Scientist: How does the starting antibody Fv sit on its target, a GFA family protein from Sphingomonadaceae?

Target: MAEGGCYCGSVRFEISGEPVNQSICHCRDCQKSSGAASVAWIMLGQDEFSITNGELKAVEGQGGAQRLFCANCGTGIAYKNANILPGMVDIQTATLDMPDAYIPEMNIQLAEQIGWEKTAHEIPGFDRFPPQE

Starting design: VH: QVQLVQSGAEVKKPGASVKVSCKASGYTFDFAVFHWVRQAPGQGLEWMGYIFITFRVTKYNEKFKGKATMTSDTSASTAYMELSSLRSDDTAVYYCARAELDGGPLREYWGQGTTVTVSS VL: DIVMTQSPSTLSASVGDRVTITCKASQSVGKYLAWYQQKPGKAPKLLISDASTLASGVPSRFSGSGSGTEFTLTISSLQPDDFATYFCQQYDSLPETFGQGTKLEIK

Folding the sequences together gives this model.
Amino acid sequence: MAEGGCYCGSVRFEISGEPVNQSICHCRDCQKSSGAASVAWIMLGQDEFSITNGELKAVEGQGGAQRLFCANCGTGIAYKNANILPGMVDIQTATLDMPDAYIPEMNIQLAEQIGWEKTAHEIPGFDRFPPQE
Amino acid sequence: QVQLVQSGAEVKKPGASVKVSCKASGYTFDFAVFHWVRQAPGQGLEWMGYIFITFRVTKYNEKFKGKATMTSDTSASTAYMELSSLRSDDTAVYYCARAELDGGPLREYWGQGTTVTVSS
Amino acid sequence: DIVMTQSPSTLSASVGDRVTITCKASQSVGKYLAWYQQKPGKAPKLLISDASTLASGVPSRFSGSGSGTEFTLTISSLQPDDFATYFCQQYDSLPETFGQGTKLEIK
């Protein structure tokens, strides 16, 4: 059993069982809804995800998409779509307390990936801020 | 132009098993959700479950757990449902139906149905 | 399981009539309700999804309305091709469930 929550702490959740899928989505909807270049997800049965504190607010997208987030701080936590996958829920991996335990297994929707992200690993990296010297 | 073509009618004895196939053509197979629905003679429709091929997600109606097994073969563009330990009350028409990933109309594409008859 | 109850079970009508079929869910299903038409020996055909969205190629005489627990399918002027059995289906929660069907017959 693993736990997670939003940025401000108002929403806490727990998950049980093993995710049936762990992926990074690069679609425009994920980019726009999270304000990030991509989003890592784990896929679970809805009965394997429960809110332990607070409440999620939902925004409905096209095609039956529901995106669930903390109403206080805006952290996106979950996605579900009854039209496509009734009974399932995707949880944003980065909202788990121990996200390194859930290694993505695939990238999906690369057709909509932001162009510079393809080579982001080649951009100079620093363990912290770049040195002044 | 998506078409779902199911395997032909089957006559089985109690205790046997049967594997119904659902071959998809027209559009991509591997990024789709296939539902299985049955209809006993003179009865309504019962949802049996679905398989999401890309993520290998399978959900079964609890009524059919242990009875039905859903699988797929991406290279053959075919979804399968196997029924085991057949009984006379498994006699029904079995349909496959495909849901679109882009949020289009739910289960717009249906196979023609496969009649499974279980009798001694 | 969410029970879907249709009424009436059988409906007799004439060409040109306006008919309404209702579907009641035992608990709220939001808008996640579809309507299907089925003729003898044929697979179901999707008419309406998300309570009110007309499927591609379905004539505009078909319409759906409702949300939560009560839904209606309306055919504004029956045509000979419309005599069939109609099913509602919820897909808000698993297992997905169908209504028992409404048979629409020629009067």

Colleague: It surrounds the target's A82–G87 loop. The heavy chain (HC) covers N83 through P86 and nearby strands, while the light chain (LC) meets A82, N83, P86 and G87. Numbering is sequential along each chain, and residues without a chain label are the target's. All structures and outcomes here are computed, not measured.

Scientist: What does LC Y32N do in CDR-L1?

Colleague: The rank hardly moves, so the start remains the working design. Tyrosine rests against A82, whereas asparagine only grazes A82 and N83. LC K31 also loses its salt bridge to E60.

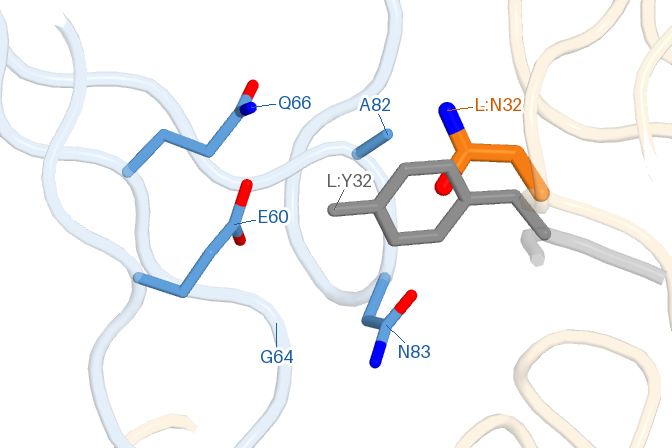
LC Y32N near A82 and N83, with the old side chain gray, the new one orange and target residues blue. In every panel, a dashed line is a polar contact in that particular model; some don't hold up in repeat predictions, and the text doesn't count them.

Scientist: And LC Y91R, in CDR-L3?

Colleague: It ranks far higher and becomes the working design. Tyrosine touches A82 and N83; arginine concentrates on N83 and hydrogen-bonds to it. LC Y32 also gains contact with Q66 and a hydrogen bond to the G64 backbone. A long, flexible donor may suit the N83 amide.

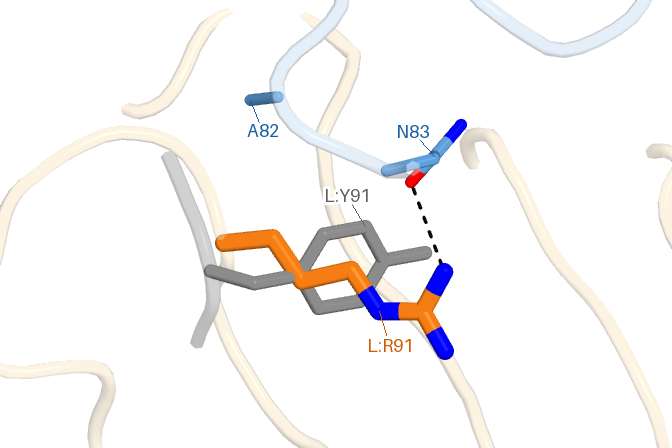
LC Y91R beside target A82 and N83.

Scientist: What about LC K31Y in CDR-L1?

Colleague: Predicted binding is much the same, and lysine stays. Tyrosine still touches E60 but cannot form the salt bridge, suggesting that this charge pair adds little.

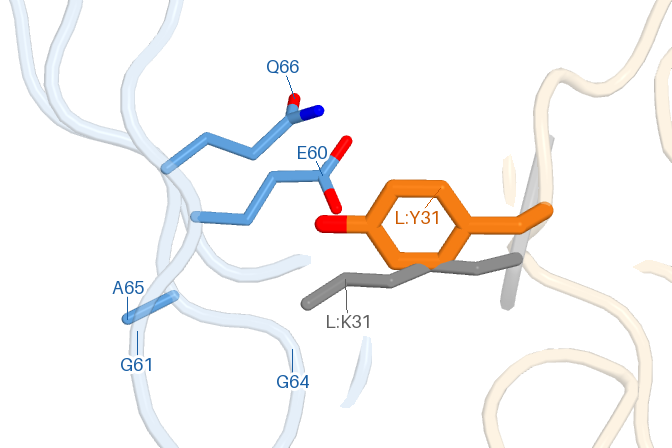
LC K31Y near target E60 and Q66.

Scientist: How does LC Y32L fare?

Colleague: It ranks about level and is set aside. Leucine keeps A82 but gives up G64, Q66 and N83, including the backbone hydrogen bond. The E60 salt bridge goes too, so these contacts look dispensable.

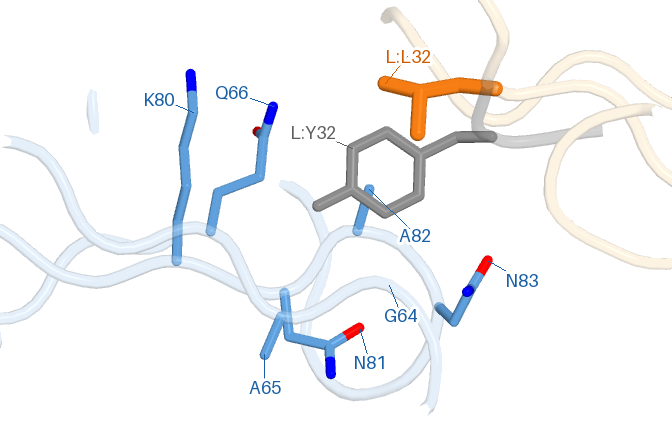
LC Y32L among target G64, Q66 and A82.

Scientist: Suppose HC A99T, in CDR-H3, comes together with LC Y32N?

Colleague: That design outperforms the working design in silico and replaces it. Threonine, like alanine, only brushes N83 and I84, while asparagine retains just A82 from tyrosine's contacts. HC F31, V33 and F52 all gain contact with I84, although HC H35 leaves P86 and the LC loses polar links to E60 and G64. Better enclosure of I84 may explain the gain, but neither substitution is isolated in this background.

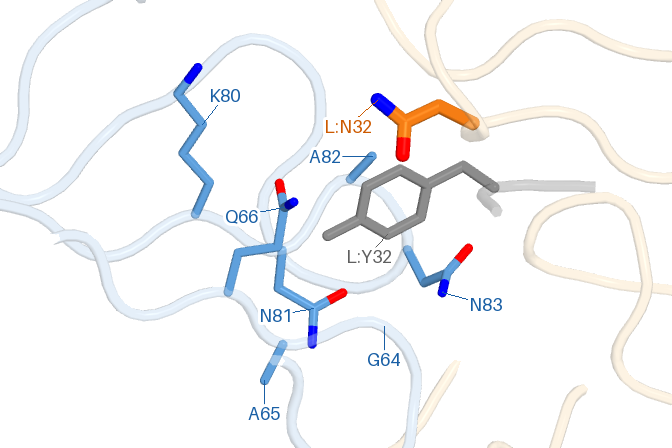
LC Y32N with target G64, A82 and N83.

Scientist: What happens with LC R91Y now?

Colleague: It is predicted to bind far more weakly, so arginine stays. Tyrosine still touches A82 and hydrogen-bonds to N83. The HC gains contacts with L85 and M88, while HC F52 leaves I84. These contacts don't explain so large a drop; arginine's charge or shape may matter beyond its hydrogen bond.

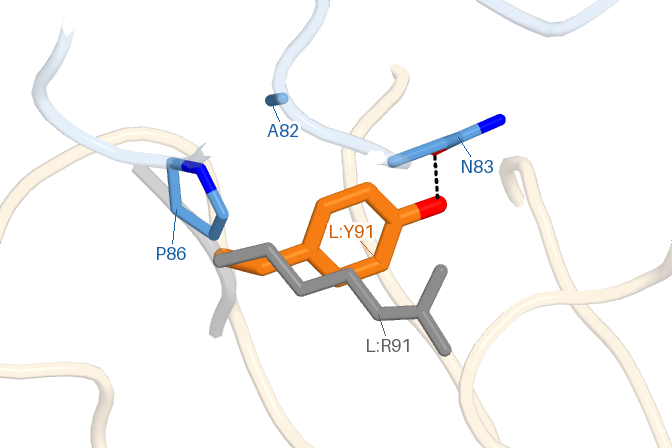
LC R91Y beside target A82, N83 and P86.

Scientist: And HC F31W in CDR-H1, with LC D92L in CDR-L3?

Colleague: Together they make little difference, and neither is kept. The larger ring meets M43 and I108 instead of I84, and leucine loses aspartate's faint touch on Q46. Other HC residues trade I84 and M88 for P86, M43 and V20, perhaps an even exchange of nonpolar surface.

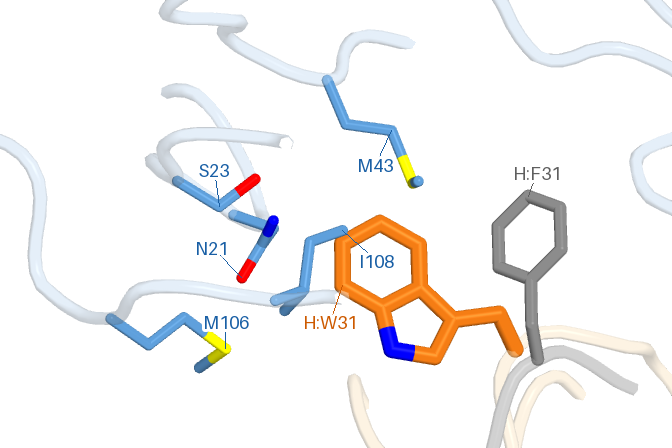
HC F31W near target M43 and I108, with the old binder laid onto the new pose.

Scientist: What does HC V33I do in CDR-H1?

Colleague: It ranks alongside the working design, which keeps valine. The longer side chain touches P86 instead of I84. HC F31 and F52 also leave I84, and LC R91 leaves A82, so those contacts alone don't appear to set the rank.

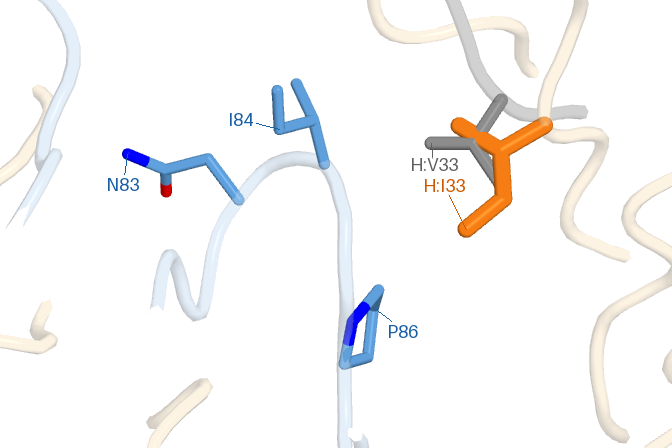
HC V33I near target I84 and P86.

Scientist: How about HC V57S in CDR-H2?

Colleague: Predicted stability is essentially unchanged, and valine stays. Valine lies against V20, which the small, polar serine scarcely reaches, and HC K59 loses M88. This strand contact seems to contribute little.

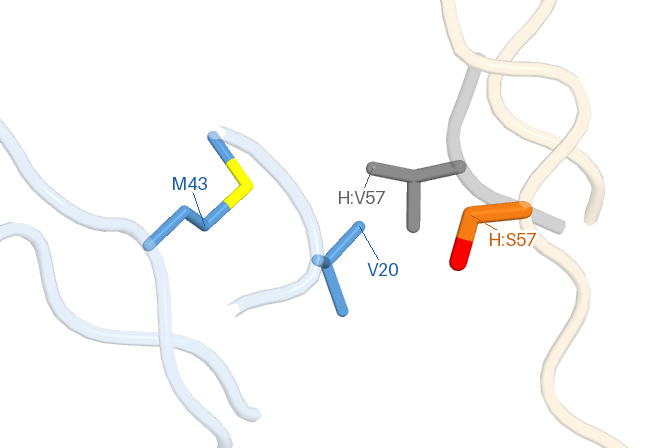
HC V57S near target V20 and M43.

Scientist: And HC T99S?

Colleague: It performs comparably in silico, so threonine remains. Both hydroxyl-bearing residues only skim N83 and I84. Contacts elsewhere with I84, M88 and A82 lapse at no evident cost.

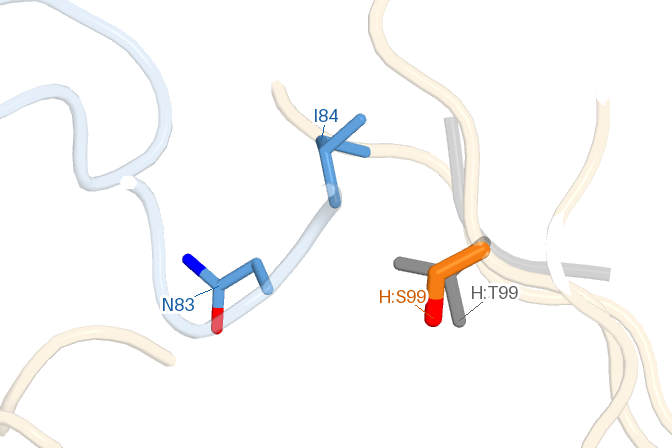
HC T99S beside target N83 and I84.

Scientist: What comes of HC L101Y in CDR-H3?

Colleague: The rank holds steady, and leucine is retained. Tyrosine keeps I84, reaches Q62 and G63, and hydrogen-bonds to the Q62 backbone. HC F52 loses I84 and HC K59 loses M88, possibly offsetting those additions.

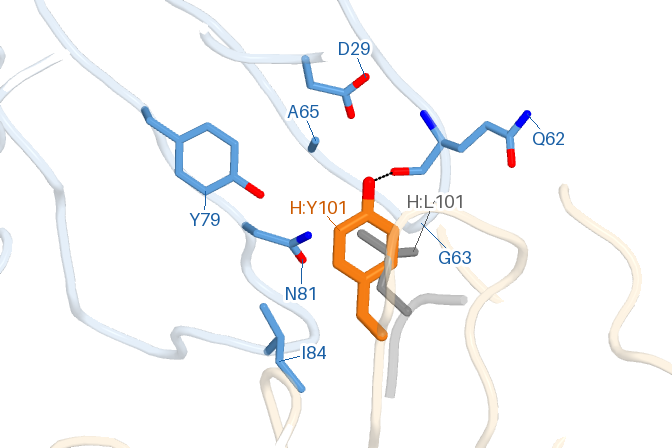
HC L101Y among target Q62, G63 and I84.

Scientist: And HC L101V?

Colleague: It is predicted to bind about as tightly and is not adopted. Valine touches I84 just as leucine does, so a smaller hydrophobic group apparently suffices.

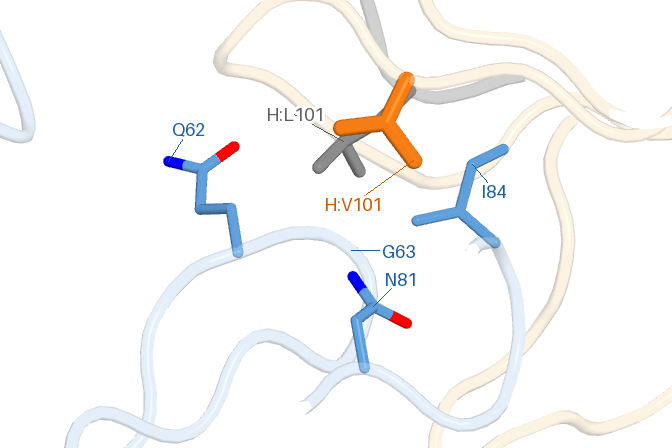
HC L101V near target N81 and I84.

Scientist: What about HC F31Y?

Colleague: There is no clear change in rank, so phenylalanine stays. With the added hydroxyl, the ring leaves I84 and finds no lasting partner, which suggests that this contact is optional.

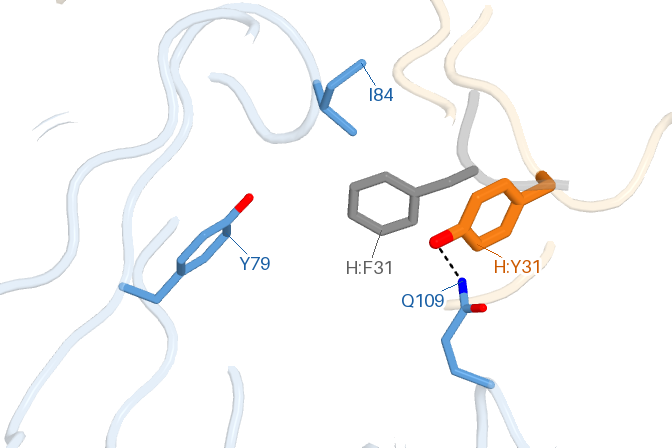
HC F31Y near target Y79, I84 and Q109.

Scientist: How does HC Y50F do in CDR-H2?

Colleague: It comes out roughly even, and tyrosine remains. Removing the hydroxyl removes the hydrogen bond to the P86 backbone, and HC F31 loses I84. The ring still lies against the proline, which may be the more useful interaction.

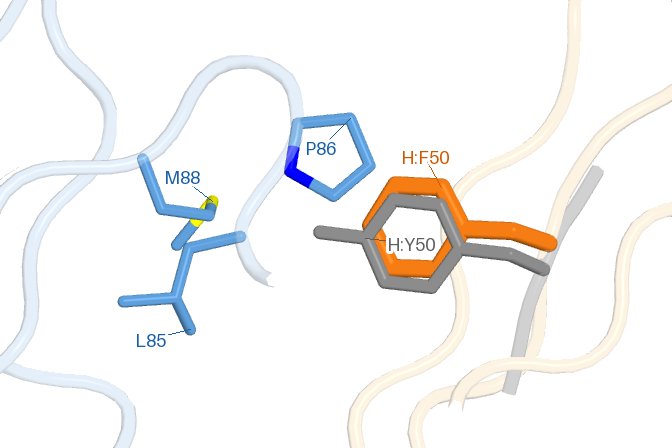
HC Y50F beside target L85, P86 and M88.

Scientist: And HC F52H, in the same loop?

Colleague: This substitution is predicted to stabilize the complex and joins the working design. Phenylalanine touches I84 and L85; histidine keeps L85 and hydrogen-bonds to the I84 backbone. Even a hydrophobic loop has polar backbone groups, and a compact ring containing nitrogen plausibly serves both kinds of surface.

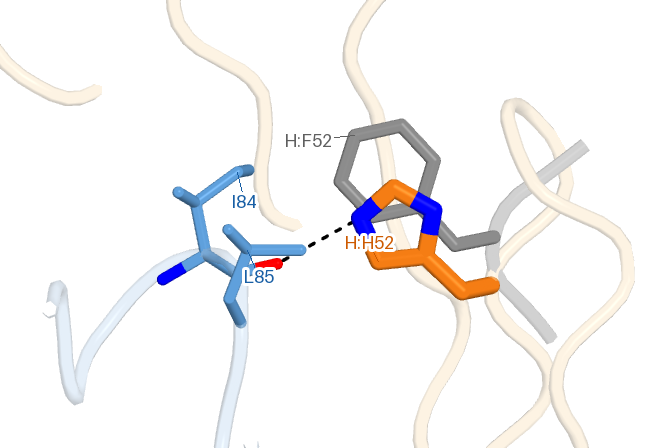
HC F52H beside target I84 and L85.

Scientist: What if HC T99A is combined with LC R91Y?

Colleague: That design ranks far lower, and neither substitution is kept. Threonine now rests against I84, a contact that alanine loses. Tyrosine touches A82 and N83 without arginine's hydrogen bond. HC F31 also leaves I84 and L85, and LC N32 leaves A82. The earlier result for LC R91Y suggests it contributes heavily, but this pair cannot divide the cost.

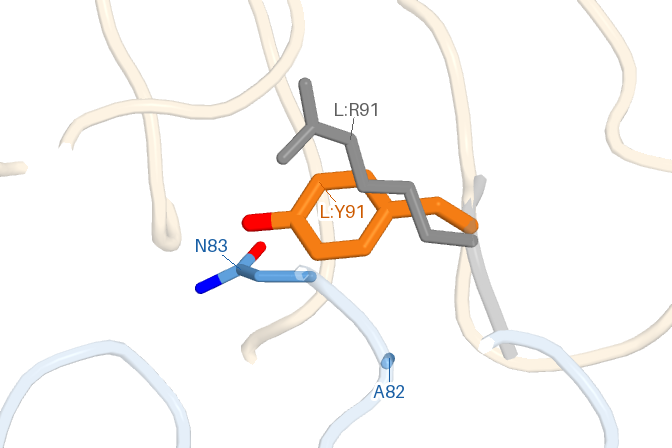
LC R91Y with target A82 and N83.

Scientist: Which design ranks highest overall?

Colleague: The one carrying HC F52H, HC A99T, LC Y32N and LC Y91R. It ranks far above the start, and its interface is predicted with confidence.

Its sequence: VH: QVQLVQSGAEVKKPGASVKVSCKASGYTFDFAVFHWVRQAPGQGLEWMGYIHITFRVTKYNEKFKGKATMTSDTSASTAYMELSSLRSDDTAVYYCARTELDGGPLREYWGQGTTVTVSS VL: DIVMTQSPSTLSASVGDRVTITCKASQSVGKNLAWYQQKPGKAPKLLISDASTLASGVPSRFSGSGSGTEFTLTISSLQPDDFATYFCQQRDSLPETFGQGTKLEIK

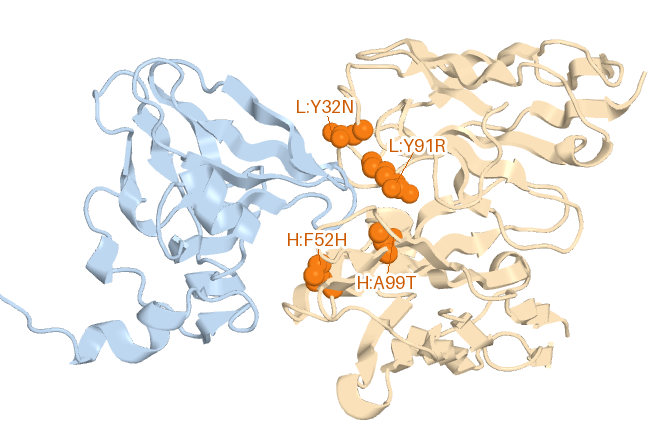
The final complex, with the target pale blue, the binder pale orange and side chains that differ from the start as orange spheres.

Scientist: So what does this target want from a binder?

Colleague: The predictions favor a largely nonpolar grip on the A82–G87 loop, with well-placed polar partners. The clearest preference is arginine at LC 91, which joins LC D50 in hydrogen-bonding to N83. Histidine at HC 52 is favored by the I84 backbone, and HC T99 and LC N32 are favored as a pair.

Around them, hydrophobic HC F31, V33 and L101 cover I84, while the HC Y50 ring and LC L94 meet P86. HC F55 reaches L85 and the strand residues M43 and I108, though no design varies it.

The main thing to avoid is tyrosine at LC 91. Extra bulk at HC 31, 33 or 101 brings no predicted gain, and neither the E60 salt bridge nor the hydrogen bond to P86 appears essential.